# Editing a nanobody against a nucleoside deaminase

The target is a nucleoside deaminase from *Paraburkholderia sediminicola*.

Target sequence: MTLDIATEPSQLGERDMALLRAAIALADESRRNGHHPFAAIVADEHGNVVASAGNNSMPPEGDPTQHAELVAAAKAARLLTPEALAKCTLFTSAEPCCMCAGAIYWCNIGRVVYALSEHRLLGLTGDHAENPTFSLPCREVFVRGQRHIDVVGPLLEDEAAGSHLGFWS

Starting nanobody, numbered sequentially: QVQLVESGGGLVQPRGSLRLSCAASGFISDFIMVSWYRQAPGKEREMVSTIFISNRSANYSDSVKGRFTISRDNAKNTVYLHMNSLKPEDTAVYYCNAIGIGRNPWGQGTQVTVSS

Here is the predicted structure of the unmutated complex.
């Protein structure tokens, strides 16, 4: 029998849980602004917030590559050295897709904490044209790289799913 | 751009109290979370307390639980850190930070010194 790693809120420190909940709250704000309900925060090893981003994947203001994780990681990479980035955590409202996993990898970010799993997200989005879910776990992307990236999640899935209720139908 | 300005720091005796203020030049309600951080001499900056703006949910580091309280005042567009039972190890520069979409401003800091 294979046990999934169930991460309780107490398995992350209070600071990290607050930052993950902030990413979930930012996803709600992204939705209120007319964007897809996704958001990410990059914080350094001491919890200092370096960058945040919501989704901007729809034209004309954005483009399909502007997922929250990609944008937040890119902002952090412009501000910090690779050595500092390796000690950063990216907190995201949803499990990174393979594109965002690649961006996190190239930006040298060392840790990812995500709330809503891609599996649960697929159940919410179905075959919606604006979010054709790739179904390739970010862990599978990272394991093929040349460095370790620590991945924590899913966490707070019911809370994180709230931003998506009624959005994709 | 919204700017954050901390005030209320100073010199205080052990077991004393202070109230720090984080005032925003724009609307504090445009942010989803405001946090207090501190940086003691020779140490890295660390998160002390957070408050979610919409529901006032608050979190505290273990070192300050039971002694510090974070709160907001929408009428004055301000977040406060009420510090009680102060100890010499609370001596630090205190910074506020806010998080919104694409924005995470920091204040300039206010010095708190707890004499021994």
């Amino acid at each position: 029998m294979t046990l999934d790693i169930a991460t309780e809120p107490s398995q992350l420190g209070e600071r990290d849980m607050a930052l993950l909940r902030a990413a979930i709250a930012l996803a709600d704000e992204s939705r209120r602004n007319g964007h897809h309900p996704f958001a990410a925060i990059v914080a350094d090893e001491h919890g200092n917030v370096v960058a945040s981003a919501g989704n901007n994947s729809m034209p004309p203001e954005g483009d399909p590559t502007q997922h929250a994780e990609l944008v937040a990681a890119a902002k952090a990479a412009r501000l910090l050295t690779p050595e500092a980035l390796a000690k950063c955590t990216l907190f995201t409202s949803a499990e990174p897709c393979c594109m965002c996993a690649g961006a996190i990898y190239w930006c040298n970010i060392g840790r990812v904490v995500y709330a809503l799993s891609e599996h649960r997200l697929l159940g919410l989005t179905g075959d919606h044209a604006e979010n054709p879910t790739f179904s390739l776990p970010c862990r599978e992307v990272f394991v093929r790289g040349q460095r370790h990236i620590d991945v924590v999640g899913p966490l707070l899935e019911d809370e994180a799913a709230g931003s998506h209720l009624g959005f994709w139908s | 751009q919204v700017q954050l300005v901390e005030s209320g720091g100073g010199l205080v005796q052990p077991r004393g109290s202070l109230r720090l203020s984080c005032a925003a030049s724009g609307f504090i309600s445009d942010f989803i979370m405001v946090s207090w951080y501190r940086q003691a001499p020779g140490k890295e900056r660390e998160m002390v307390s957070t408050i979610f703006i919409s529901n006032r949910s608050a979190n505290y580091s273990d070192s300050v639980k039971g002694r510090f309280t974070i709160s907001r005042d929408n009428a004055k567009n301000t977040v406060y850190l009420h510090m009680n039972s102060l100890k010499p190890e609370d001596t630090a520069v205190y910074y506020c930070n806010a998080i919104g979409i694409g924005r995470n401003p920091w204040g300039q800091g206010t010095q708190v010194t707890v004499s021994s």

All structures and binding outcomes here are computed, and none has been measured.

## CDR2 and the CDR3 loop

The first variant combines Phe52Met and Ile101Leu, and predicted binding is about unchanged. The binder's Phe52 packs against the target's Arg21 and Ala22, whereas methionine only grazes that helix. Leu101 keeps isoleucine's contacts with target Glu29 and Ser30 and adds Leu26, so a small loss and a small gain may cancel. The starting design remains the running best.

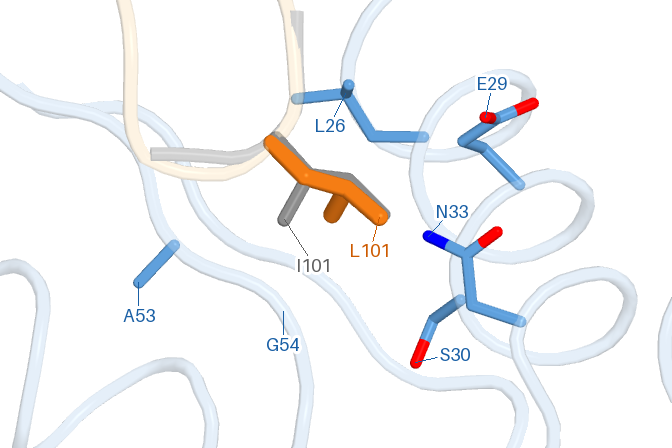
Ile101Leu near target Leu26, Glu29 and Ser30, with the old side chain gray, the new one orange and target residues blue. Throughout, dashed lines are the polar contacts of just the one model drawn; only those that persist from model to model count as bonds in the text.

Where Phe52Val, Gly102Asp and Asn104Gln are made together, predicted affinity falls steeply. The original residues pack on the helix and hydrogen-bond to target Ser52 and Val49, but the variant has no reliable pose to compare. Valine may be too short, or glutamine too long to preserve the bond to Val49.

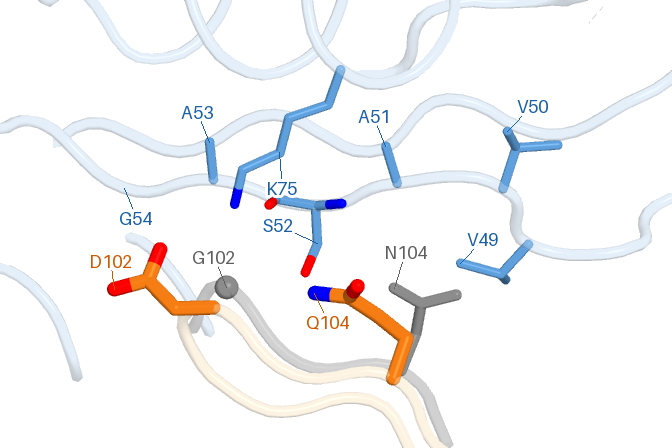
Asn104Gln and Gly102Asp laid onto the earlier pose, near target Val49, Ser52 and Lys75.

With Phe52Met and Gly102Asp in place, the target is predicted to be engaged better than by the running best. Met52 again only brushes the helix. Position 102 trades glycine's backbone hydrogen bond to target Ser52 for a salt bridge to target Lys75. That charge pairing is a plausible source of the gain, though it is not tested alone. Both edits carry forward.

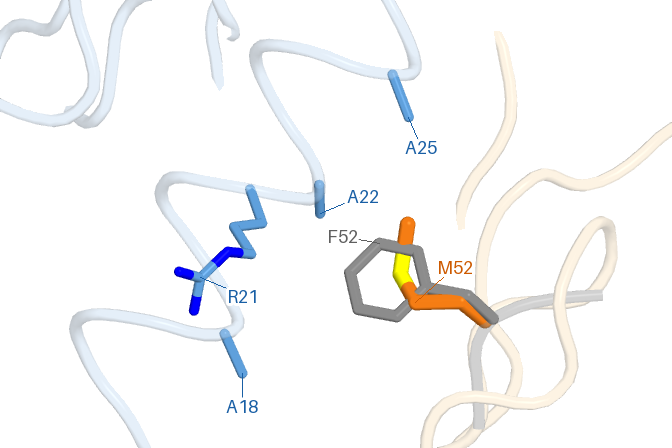
Phe52Met beside target Arg21, Ala22 and Ala25.

## CDR1 and the strand-facing side of CDR3

Ile32Lys with Asn97Asp appears highly detrimental to modelled binding. The binder's Ile32 rests on target Ala22, Ala25 and Leu26, while Asn97 just reaches target Val49. No dependable pose emerges afterward. Both edits put charge beside nonpolar surface, which probably costs hydration without supplying a partner.

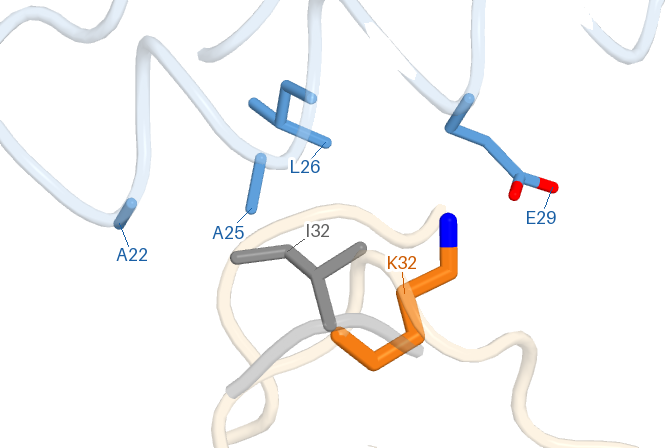
Ile32Lys laid onto the earlier pose, near target Ala22, Ala25 and Leu26.

As for Arg103Gly with Asn104Ile, this variant is predicted to bind more tightly. Position 103 loses its backbone hydrogen bond to target Ser52. Ile104 gives up asparagine's bond to the Val49 backbone but packs along target Val49, Val50 and Ala51. The binder's Met52 settles onto Ala22, while its Gly100 bond to Ser52 and Asp102 salt bridge disappear. Wider packing or a more flexible loop may outweigh the lost polar contacts. This becomes the running best.

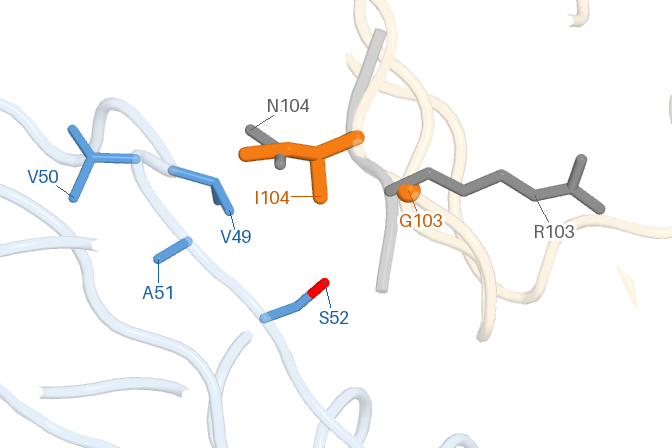
Asn104Ile and Arg103Gly along target Val49, Val50, Ala51 and Ser52.

For Ile99Tyr with Ile101Ala, the computed change in binding is a large decrease. The binder's Ile99 sits against target Leu26, Ile41 and Val49, and Ile101 covers Leu26, Glu29 and Ser30. The variant cannot be placed with confidence. Tyrosine may overfill the first site while alanine leaves the second bare.

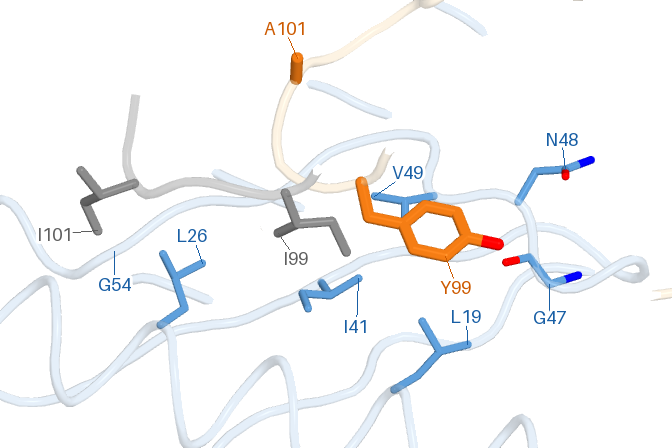
Ile99Tyr and Ile101Ala with target Leu26, Ile41 and Val49.

Where Ile32Trp accompanies Ile99Tyr, predicted affinity drops sharply. Ile32, now packing on target Ala22 and Ala25, and Ile99 both give way to bulky rings, and the pose is uncertain. Tyr99 features in two heavy losses, which casts suspicion on it without isolating it.

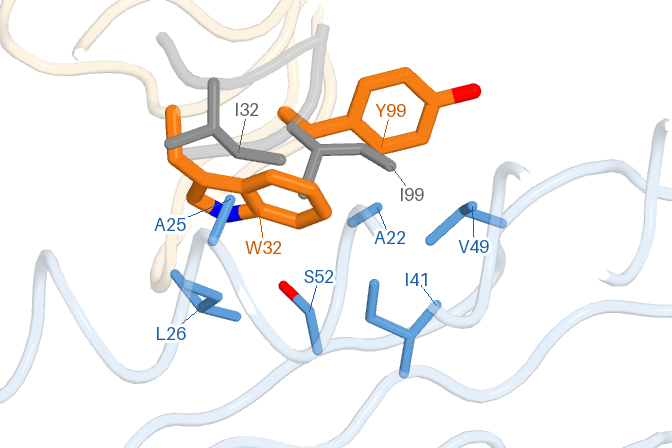
Ile32Trp and Ile99Tyr near target Ala22, Ala25, Leu26 and Ile41.

## Along the target helix

With Asn59Arg and Gly103Tyr in place, the target is predicted to be held far less well. The binder's Asn59 packs on target Ala18. Arginine instead forms a salt bridge with Glu14, but also approaches the like-charged Arg21. Tyr103 merely skims target Ser52, where glycine has no steady contact.

CDR3 gains backbone hydrogen bonds to target Ser52 and Ala53, yet the binder's Arg45 loses its bonds to Asn48 and Met52 leaves Ala22. Repulsion and these distant losses may outweigh the additions.

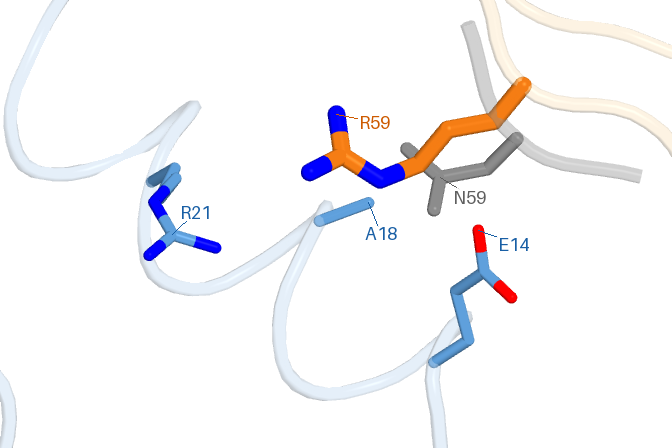
Asn59Arg among target Glu14, Ala18 and Arg21.

Ile32Tyr with Ile101His looks strongly harmful to predicted binding. Two aliphatic residues lying along the target helix become rings with polar atoms, and no trustworthy pose results. Such rigid shapes may fit this surface poorly.

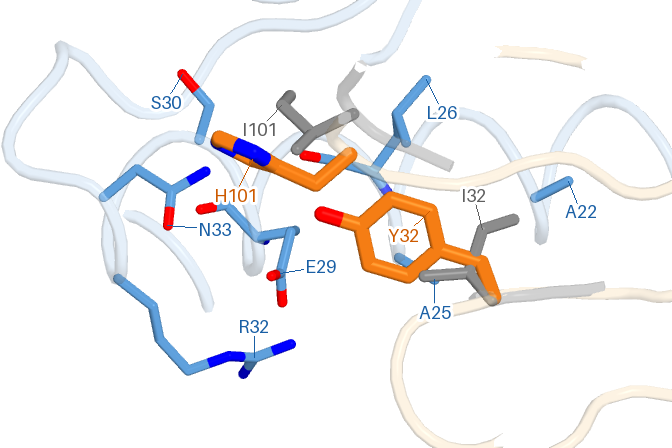
Ile32Tyr and Ile101His laid onto the earlier pose, near target Ala25, Leu26, Glu29 and Ser30.

The Met52Trp and Gly100Leu variant is expected to bind much more loosely. The binder's Met52 lies on target Ala22, and Gly100 lightly touches target Leu26 and Ser52. Both replacements add bulk, so crowding is possible, but the pose is too uncertain to confirm it.

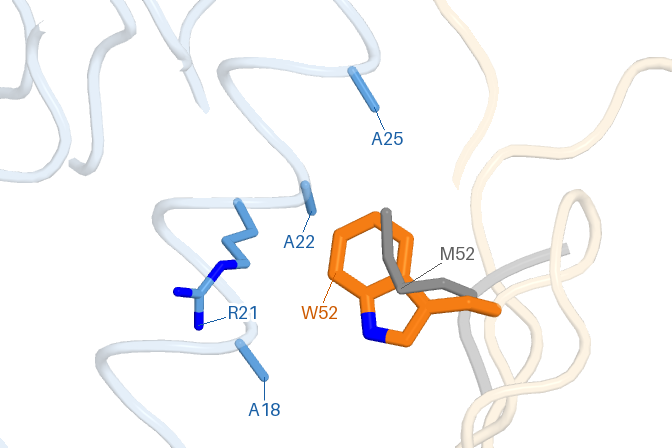
Met52Trp near target Ala18, Arg21, Ala22 and Ala25.

For Met52Glu with Ile99Val, the predicted effect is a large loss of binding. Glu52 abandons target Ala22 and only grazes Ala18 and Arg21, forming no salt bridge. Val99 keeps target Val49 but no longer reaches Leu26 or Ile41. The binder's Arg45 also loses its hydrogen bonds to Asn48, and small gains at Gly100 and Ile101 apparently cannot compensate. Even one missing carbon at position 99 may matter.

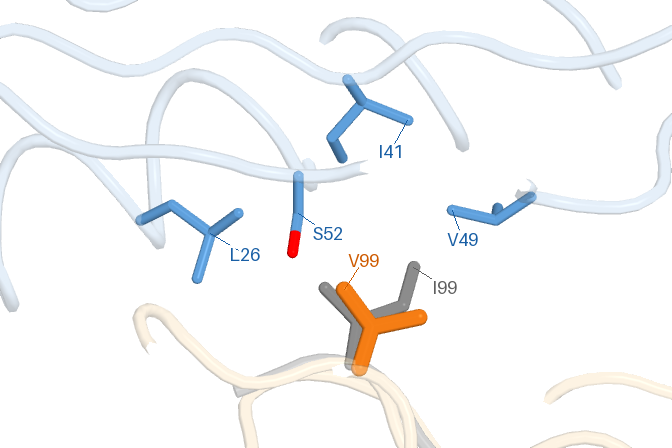
Ile99Val with target Leu26, Ile41 and Val49.

Where Met52Leu and Gly100Asn are made, predicted affinity is roughly preserved. Leu52 retains the packing on target Ala22 and adds Arg21, while Asn100 touches the target as lightly as glycine does. Small gains elsewhere come with lost packing at the binder's Ile99 and Ile104. Leucine seems a reasonable substitute for methionine, but the running best stays.

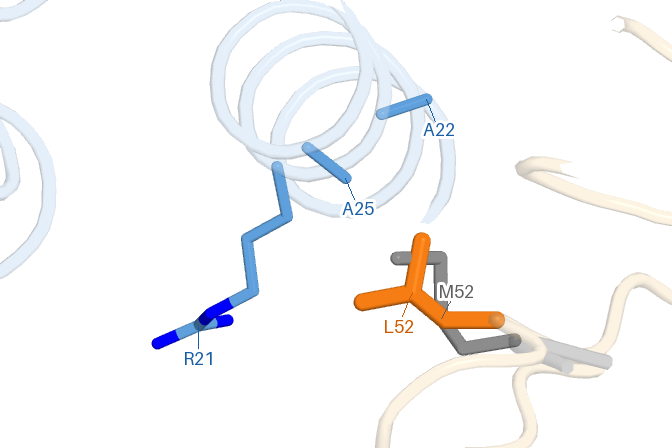
Met52Leu beside target Arg21, Ala22 and Ala25.

## CDR1 and the far end of CDR3

With Ile32Phe and Met33Leu in place, modelled binding is far worse than for the running best. Both original residues pack on target Ala22, and the variant has no convincing pose. A ring beside a newly branched side chain may keep CDR1 from lying close to the helix.

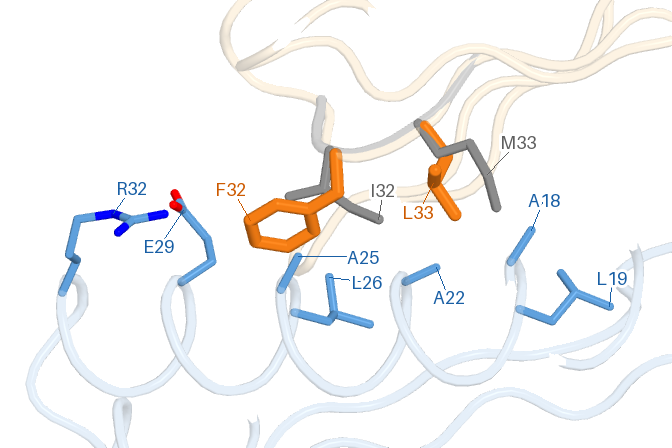
Ile32Phe and Met33Leu laid onto the earlier pose, near target Ala22, Ala25 and Leu26.

Met33Gly, Ile101Phe and Gly103Ala together appear very damaging to predicted binding. Gly33 loses methionine's contact with target Ala22, and position 103 still has no steady partner. Phe101 keeps isoleucine's contacts, extends to target Ala53 and Gly54, and makes a backbone hydrogen bond to Lys75. However, the binder now sits in a different pose, so these contacts are not simple additions to the old interface.

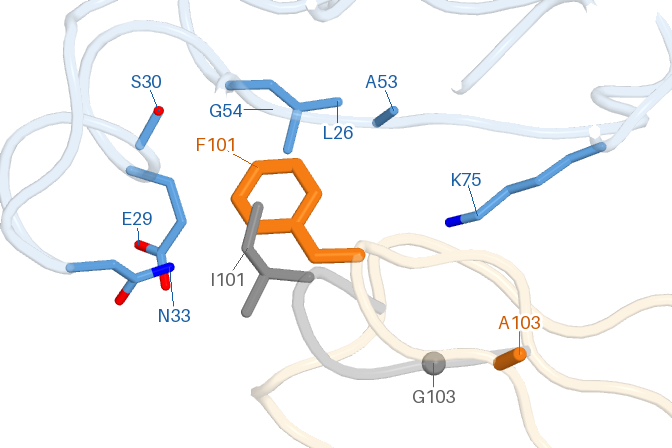
Ile101Phe and Gly103Ala with the old binder laid onto the new pose, near target Leu26, Ala53, Gly54 and Lys75.

Turning to Asp30Ser, Ile32Val and Ile104Asn, this variant is predicted to bind more tightly. The binder's position 30 has no steady contact before or after. Val32 shifts the packing from target Ala22 and Ala25 to Ala25 and Leu26. Asn104, the original residue, keeps Val49 and Ala51 but lets go of Val50, and framework Trp106 regains its hydrogen bond to the Val49 backbone.

A smaller residue may suit this helix face, though the edits cannot be separated. The reversion also suggests that Ile104 was not essential to the earlier gain. All three carry forward.

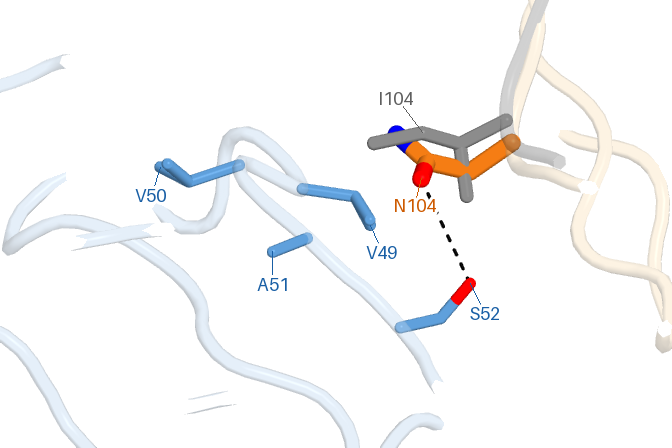
Ile104Asn beside target Val49, Val50 and Ala51.

For Val32Ile with Gly103Leu, the computed result is a large decrease in binding. Ile32 adds target Ala22 to valine's contacts, and Leu103, like glycine, scarcely touches target Ser52. The Asp102 salt bridge and hydrogen bonds from the binder's Gly100 and Asn104 return, while Arg45 loses its backbone bond to Asn48.

These contacts do not explain so large a drop. Since earlier running bests carry Ile32, the loss of glycine's flexibility is a reasonable suspect.

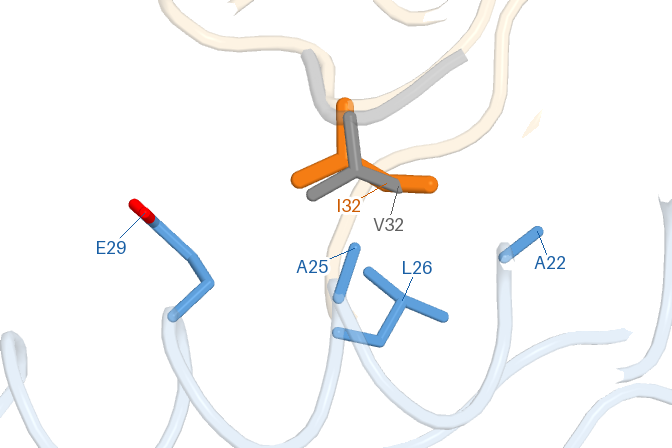
Val32Ile against target Ala22, Ala25 and Leu26.

## The whole interface

The best design overall carries Asp30Ser, Ile32Val, Phe52Met, Gly102Asp and Arg103Gly. It has a confident modelled interface and is predicted to bind far better than the start.

Final sequence: QVQLVESGGGLVQPRGSLRLSCAASGFISSFVMVSWYRQAPGKEREMVSTIMISNRSANYSDSVKGRFTISRDNAKNTVYLHMNSLKPEDTAVYYCNAIGIDGNPWGQGTQVTVSS

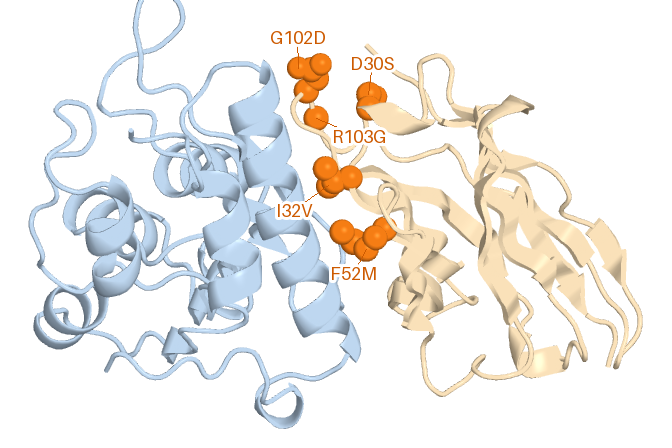
The final complex, with the target pale blue, the binder pale orange and side chains that differ from the start as orange spheres.

Against the target helix, the predictions favor modest nonpolar side chains: binder Val32 on Ala25 and Leu26, Met33 and Met52 (or Leu52) on Ala22, and isoleucine or perhaps leucine at 101. They also favor Ile99, which spans target Leu26, Ile41 and Val49.

The framework, never edited here, supplies the modelled polar contacts. The binder's Tyr37, Arg45 and Trp106 hydrogen-bond to target Gly47, Asn48 and Val49, and its Lys65 pairs with Glu14. Nearby in CDR3, the predictions favor glycine at 103 and accept asparagine or isoleucine at 104. Asp102 is retained, though its salt bridge is absent from the final model.

The predictions argue against rings or charge at binder position 32, tyrosine or valine at 99, and tryptophan or glutamate at 52, bearing in mind that each came with other edits. They favor preserving compact packing and the Arg45 bonds to Asn48 over adding polar contacts at their expense.